Researcher: The target is a Toll/interleukin-1 receptor domain-containing protein from Zoogloeaceae.

Target sequence: MKGIFVSYRRQDSQSAAGRLSDHLRDHLSGVPIFRDVETIEPGVDFVEAIERALASCGVLVAVIGPRWLTVSNDNGQRRLDDPDDYTRIEIATALKRDGVRVIPVLVEGAQMPGSDALPDDLASLARRNAMELTDRRWDYDVSQLVDTLRKVLDLAAPEPEPPPAPVVAARGGGSNGRSSGCWGWA

Starting minibinder: MSEKDKEIIELFKKFYKQFKELLKQFVDPAKAFYEVYKELKKKGKEAFTEEELEFLDDTLTLIAYFEQQLTEFYNYHIPKLRKIVYKGEEEQ

A model of the two together, with the target as the first chain:
Amino acid sequence: MKGIFVSYRRQDSQSAAGRLSDHLRDHLSGVPIFRDVETIEPGVDFVEAIERALASCGVLVAVIGPRWLTVSNDNGQRRLDDPDDYTRIEIATALKRDGVRVIPVLVEGAQMPGSDALPDDLASLARRNAMELTDRRWDYDVSQLVDTLRKVLDLAAPEPEPPPAPVVAARGGGSNGRSSGCWGWA
Amino acid sequence: MSEKDKEIIELFKKFYKQFKELLKQFVDPAKAFYEVYKELKKKGKEAFTEEELEFLDDTLTLIAYFEQQLTEFYNYHIPKLRKIVYKGEEEQ
């Protein structure tokens, strides 16, 4: 099964990315959610680790908040202009891979960056159709993203009709869209 | 600092060293399998049944996801545990 890589910049969208990752885990049972981490254990080549993770993913979700373009290092230089920047390497690697679809996800009122604002290896990101998650309609917006992710990953659709089980199912099942056939496997 | 606190810190140091070694030791097999995976995929899709291709992808996913979980534990859980164990003391 192919996973989903959630790419985000901590100084920009850590809270929204965490909230999204939690919702994806709840709605896409059994789908590995790879979360961007800022620090990798010393002695591990983080580029190689990113390559292994993305080889296991069918989708990279690029979470873009209002400061994603402008986050800078201590010298005032944009992090995206550093070729060793984790976020840049994650997205650039995904954009090069045939088996990984890159979906920009706009949070906190952000707009898609223009290609002229991006380094060359990220320029094609600007041409991707983005999805917006708003705080006002978070559950609905995430459900639309989940539907898209199911199609891209070629997953079975959940049964569309009954409401999910109540909140008591937090241990053994969900109140969220799980098929009736899945309730016994958790 | 109490003798109980010193004992807990020493247990944590042992755990931390053991976990770092575990993470490092897992990375090498993960790299090695990824090389096997890449070489097998170079043979082309027609060299395999659909079941075999799915199994290869599932195996890579399992290994990569476990590496990611160990890395997340190292990056997020261990520093928080250290703060609890030391409770504002400086690390030795």
């Amino acid at each position: 099964m192919k996973g989903i890589f959630v790419s985000y910049r901590r100084q920009d969208s850590q809270s929204a990315a965490g909230r999204l990752s939690d919702h994806l885990r709840d709605h896409l049972s059994g789908v590995p959610i790879f979360r961007d981490v800022e620090t990798i254990e010393p002695g591990v080549d983080f580029v190689e680790a990113i390559e292994r993770a993305l080889a296991s993913c069918g989708v990279l979700v690029a979470v873009i908040g209002p400061r994603w373009l402008t986050v800078s290092n201590d010298n005032g230089q944009r992090r995206l202009d550093d070729p060793d920047d984790y976020t840049r390497i994650e997205i650039a690697t995904a954009l090069k891979r045939d088996g990984v679809r890159v979906i920009p996800v706009l949070v906190e009122g952000a707009q898609m960056p223009g290609s002229d604002a991006l380094p060359d290896d990220l320029a094609s990101l600007a041409r991707r159709n983005a999805m917006e998650l708003t705080d006002r309609r978070w559950d609905y917006d995430v459900s639309q993203l989940v539907d898209t992710l199911r199609k891209v990953l070629d997953l079975a659709a959940p049964e569309p009709e009954p409401p999910p089980a109540p909140v008591v199912a937090a241990r053994g099942g969900g109140s969220n869209g799980r098929s009736s056939g899945c309730w016994g496997w958790a | 600092m109490s003798e109980k606190d010193k004992e807990i810190i020493e247990l944590f140091k042992k755990f931390y060293k053991q976990f770092k070694e575990l993470l490092k030791q897992f990375v090498d097999p993960a790299k090695a399998f990824y090389e096997v995976y890449k070489e097998l995929k170079k043979k082309g899709k027609e060299a395999f049944t659909e079941e075999e291709l799915e199994f290869l992808d599932d195996t890579l996913t399992l290994i990569a996801y476990f590496e990611q979980q160990l890395t997340e534990f190292y990056n997020y859980h261990i520093p928080k545990l250290r703060k609890i164990v030391y409770k504002g003391e400086e690390e030795q």

Modeller: All structures and effects here are computed predictions, and none has been confirmed by experiment.

Researcher: What does A30W+K31R do to the binder?

Modeller: It is predicted to be harmful. In helix 1, Ala30 grazes target Arg52 and Lys31 forms a salt bridge with target Glu48. Arginine keeps the charge, so tryptophan's bulk may be the problem, but no reliable pose emerges to show it.

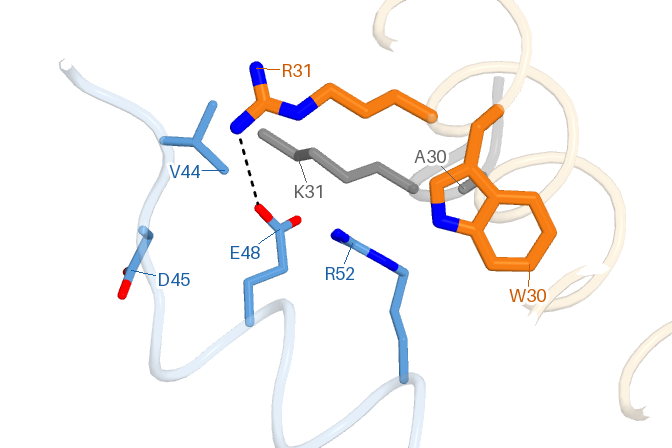
A30W+K31R near target Glu48 and Arg52, with old side chains gray, new ones orange and target residues blue. Here and below, any dashes link polar atoms that lie close in one sampled model; the discussion ignores those that don't recur across predictions.

Researcher: And D57Y+Y65L, in helix 2?

Modeller: That pair is also predicted to be harmful. Asp57 only brushes target Lys2, while Tyr65 lies against target Pro32 and Phe34. Leucine may cover those rings less well, though the variant's placement is uncertain.

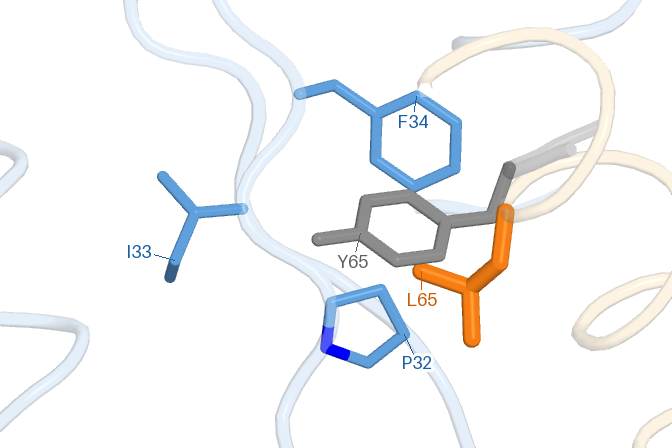
Y65L, overlaid on the parent's pose, near target Pro32 and Phe34.

Researcher: What about L60Y+A64S?

Modeller: The prediction is harmful, with no dependable pose. Leu60 rests on target Ala55 and Ala64 on target Phe34. Both substitutions add hydroxyls to nonpolar contacts, which could be costly to bury.

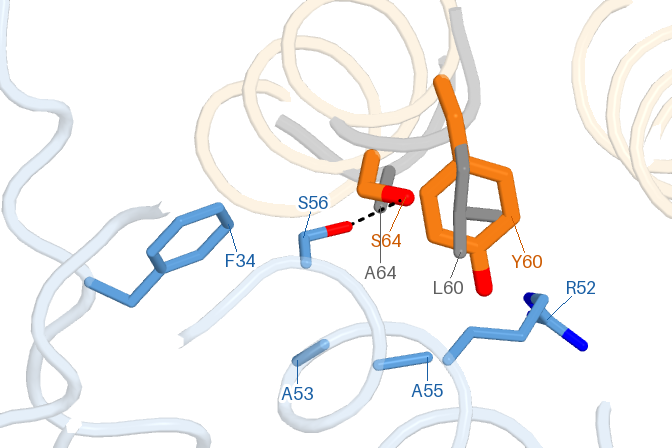
L60Y+A64S near target Phe34 and Ala55.

Researcher: How does Q68W fare?

Modeller: It is predicted to be helpful. Gln68, in helix 2, touches target Phe34 and hydrogen-bonds to the target's Arg35 backbone. Tryptophan keeps both and reaches target Phe5, Val37, Ala49, Ile50 and Ala53, apparently filling a hydrophobic pocket. This design becomes the parent.

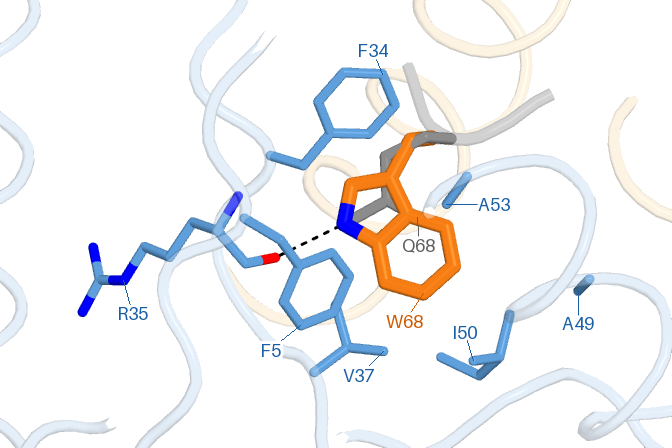
Q68W among target Phe5, Phe34, Val37 and Ile50.

Researcher: What happens with A30E+K31W?

Modeller: It is predicted to be very harmful, leaving no credible pose. Glutamate might pair with target Arg52 where Ala30 barely reaches, but tryptophan cannot replace Lys31's salt bridge to target Glu48.

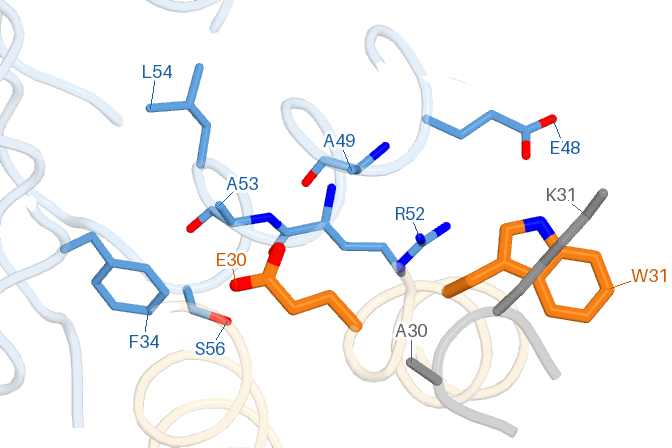
A30E+K31W, overlaid on the parent's pose, near target Glu48 and Arg52.

Researcher: And T61D+T71S+E72I+Y76F, along helix 2?

Modeller: Together they are predicted to be strongly harmful, with placement unresolved. Thr61 touches target Met1, Pro32 and Ser56, and Thr71 touches target Val37. Isoleucine gives up Glu72's salt bridge to target Arg25, and phenylalanine lacks the hydroxyl for Tyr76's hydrogen bond to target Tyr8. Any of these changes could matter.

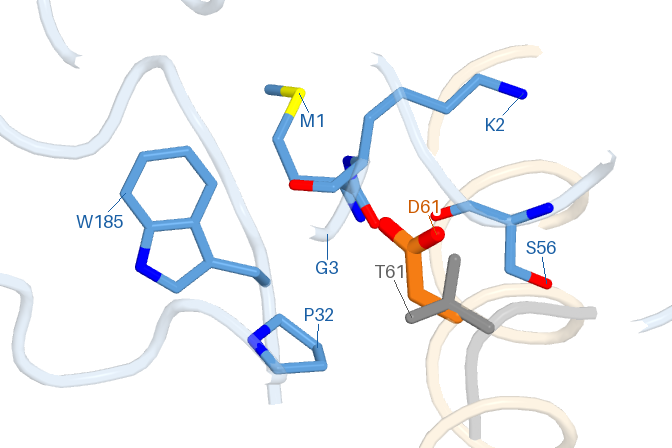
T61D, overlaid on the parent's pose, near target Met1, Pro32 and Ser56.

Researcher: What of E50D+Y65L+W68Y+E72L?

Modeller: A very harmful effect is predicted, again without a trustworthy pose. Glu50 has no lasting target contact, so likelier causes are smaller side chains replacing Tyr65 and Trp68 beside target Phe34, or losing Glu72's charge.

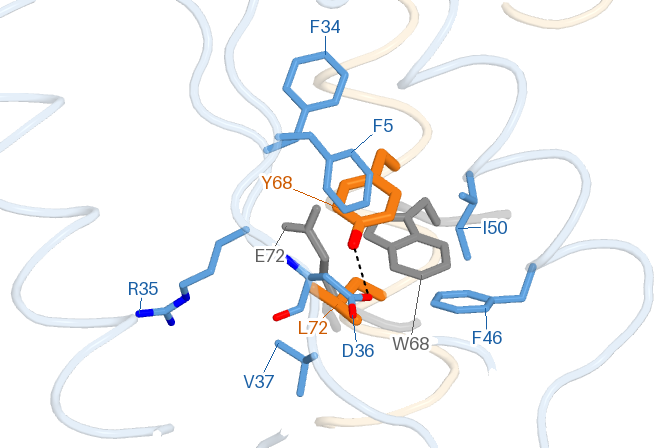
W68Y+E72L near target Phe34, Arg35 and Val37.

Researcher: What does E67M do alone?

Modeller: It is predicted to be severely harmful, and the binder no longer settles convincingly. Glu67, in helix 2, forms a salt bridge with target Arg52. Methionine is similar in length but neutral, suggesting that the charge matters.

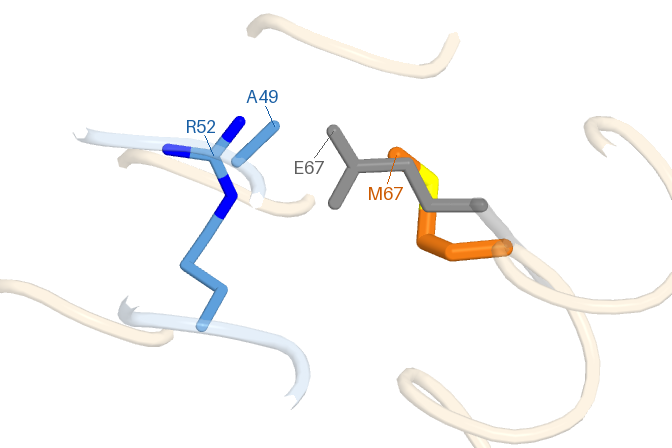
E67M, overlaid on the parent's pose, near target Ala49 and Arg52.

Researcher: How about V27I+E50K+L60F+W68N?

Modeller: This set is predicted to be very harmful. It enlarges Val27 against target Val44 and Leu60 against target Ala55, reverses a charge with no stable target partner, and removes Trp68's ring from its pocket. Without a reliable pose, the cause stays open.

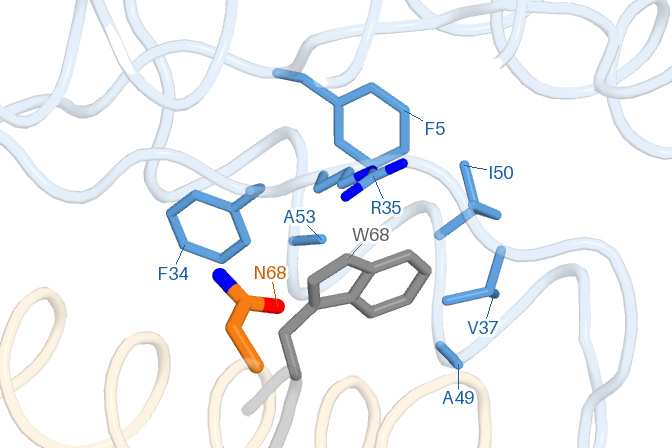
W68N, overlaid on the parent's pose, near target Phe34, Arg35 and Ile50.

Researcher: And T71I+Y74W?

Modeller: The pair is predicted to be helpful. Isoleucine keeps Thr71's contact with target Val37 and is more hydrophobic. Tryptophan trades Tyr74's hydrogen bond to target Glu41 for packing against that residue and target Pro42. Better nonpolar coverage of this loop may explain the gain, though neither substitution is isolated. Both pass into the new parent.

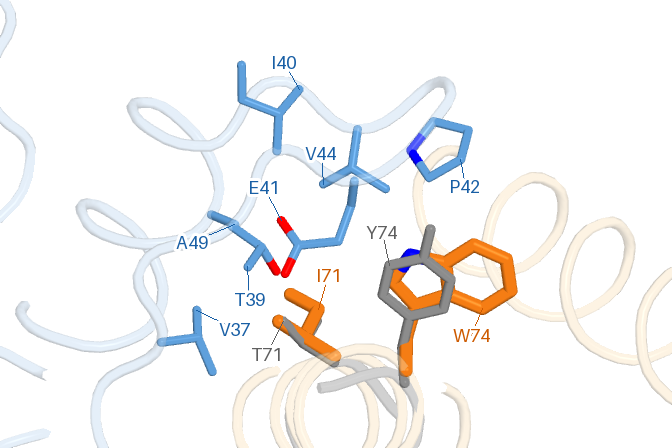
T71I+Y74W near target Val37, Glu41 and Pro42.

Researcher: What follows from A30V+Y65L?

Modeller: It is predicted to be markedly harmful. Val30 sits more closely against target Arg52 than alanine does, and Leu65 still meets target Pro32 and Phe34. The visible losses lie elsewhere, including Glu72's salt bridge to target Arg25 and Tyr76's hydrogen bond to target Tyr8, so the local contacts explain little.

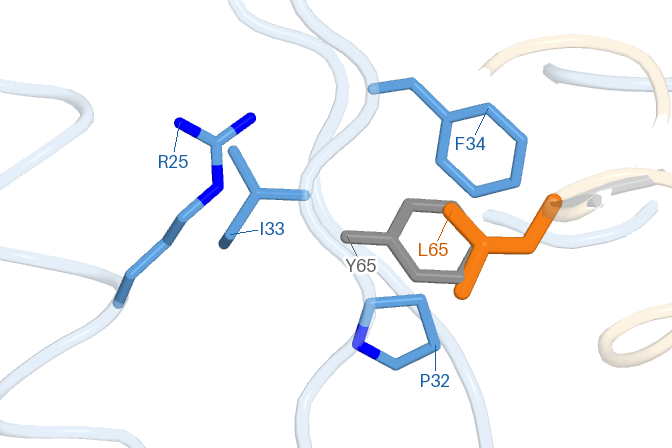
Y65L near target Pro32 and Phe34.

Researcher: And A64I+E67V+W68V+Y76W?

Modeller: That design is predicted to be very harmful, with no convincing pose. It adds bulk at Ala64 beside target Arg52, shrinks Trp68 in its pocket and removes the Tyr76 hydroxyl. It also neutralizes Glu67, which may suffice, given E67M.

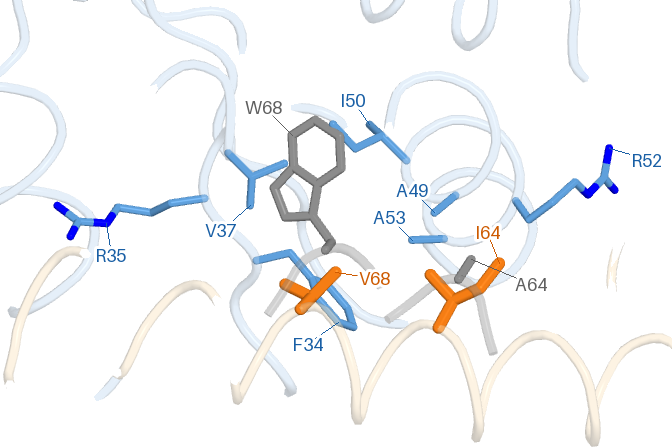
A64I+W68V near target Phe34, Ile50 and Arg52.

Researcher: What does V27M+L60F+L62E+W68N do?

Modeller: It is predicted to be helpful and becomes the parent. The pose shifts. Met27 extends valine's contact with target Val44 to target Phe46, and Phe60 spreads from target Ala55 to Arg52 and Ser56. Position 62 stays out of steady contact. Asn68 gives up most of tryptophan's packing but keeps target Phe34 and the Arg35 backbone bond, while binder Lys20 gains target Gly43 and Val44.

Broader packing elsewhere may offset the lost ring. L60F and W68N also appear in an earlier harmful set, so their value seems to depend on the accompanying residues.

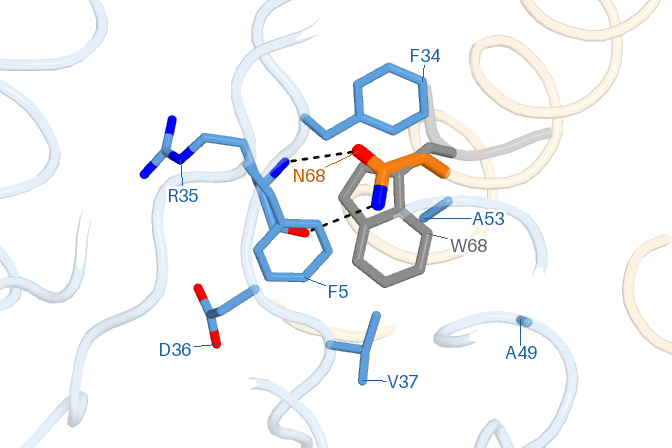
W68N near target Phe34 and Arg35.

Researcher: What about K20I+K31R+T61S+I78L?

Modeller: These are predicted to be harmful. Ile20 loses lysine's packing on target Gly43 and Val44, Ser61 only grazes target Ser56 where threonine sits snugly, and Leu78 loses isoleucine's contact with target Glu41. Arg31 keeps the salt bridge to target Glu48 but approaches target Arg52, a like charge. Looser packing and repulsion may both contribute.

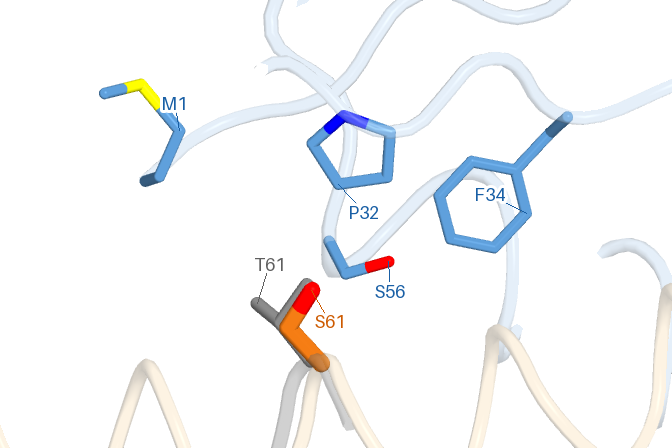
T61S near target Met1, Pro32, Phe34 and Ser56.

Researcher: And D58A+R82Q?

Modeller: The predicted effect is very harmful. Position 58 has no steady contact before or after, whereas glutamine loses Arg82's salt bridge to target Glu41, the likelier cause. Binder Lys20 pairs with that glutamate instead, leaving target Gly43 and Val44.

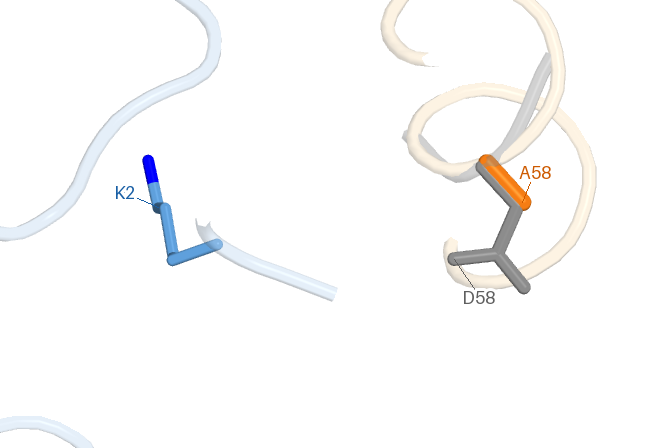
D58A near target Lys2.

Researcher: How does K20N+N75Y do?

Modeller: It is predicted to be strongly harmful. Asn20 loses lysine's contacts with target Gly43 and Val44. Asn75 hydrogen-bonds to target Thr39 and the backbone of target Val37 and Glu38, while Tyr75 packs and bonds along the same loop out to Ile40. However, the pose shifts and binder Trp74 leaves target Val44 and Phe46, which may outweigh the added contacts.

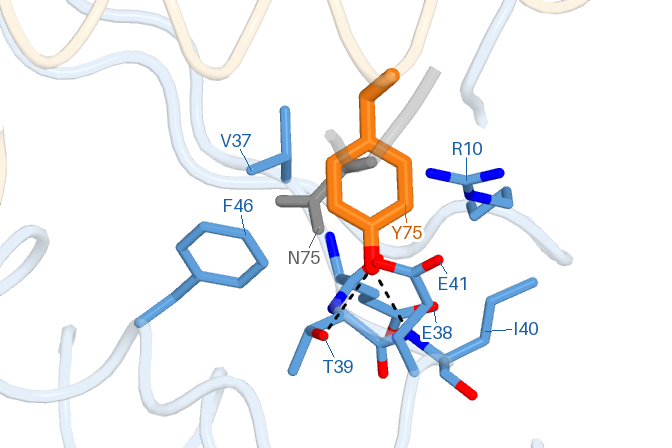
N75Y near target Val37, Glu38, Thr39 and Ile40.

Researcher: Which design is best overall?

Modeller: The one carrying V27M+L60F+L62E+Q68N+T71I+Y74W. It is predicted to be far better than the start, with a confidently modelled interface.

Final sequence: MSEKDKEIIELFKKFYKQFKELLKQFMDPAKAFYEVYKELKKKGKEAFTEEELEFLDDTFTEIAYFENQLIEFWNYHIPKLRKIVYKGEEEQ

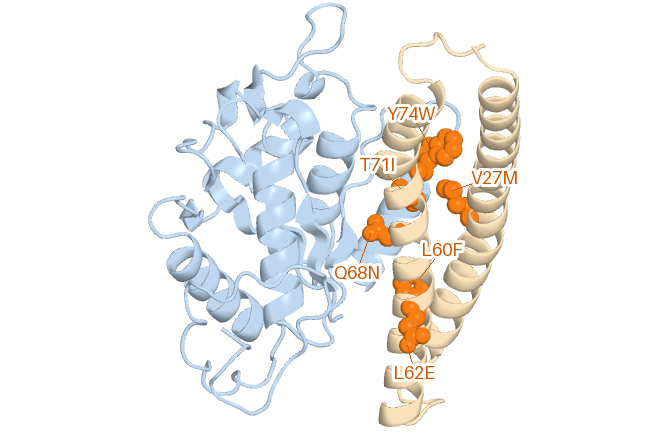
The final complex, with the target pale blue, the binder pale orange and side chains that differ from the start as orange spheres.

Researcher: What does this target want from a binder?

Modeller: The predictions favor nonpolar packing flanked by complementary charges. Binder Leu23, Met27, Ile71 and Trp74 cover the target's Val37, Val44 and Phe46, with Lys20's long chain alongside. Phe60 lies against the target helix around Ala55, and small Ala64 and aromatic Tyr65 meet target Phe34.

Position 68 bonds to the target's Arg35 backbone, as pocket-filling tryptophan in one setting or compact asparagine in another, and Asn75 bonds to the adjoining loop. For charges, the predictions favor an acid at 67 facing target Arg52, with support from combined substitutions for Lys31 facing target Glu48, Arg82 facing target Glu41, and Glu72 near target arginines.

They disfavor neutralizing those charges, enlarging Ala30, shortening Lys20 or swapping Tyr65 for leucine, although only the loss of Glu67 is seen in isolation.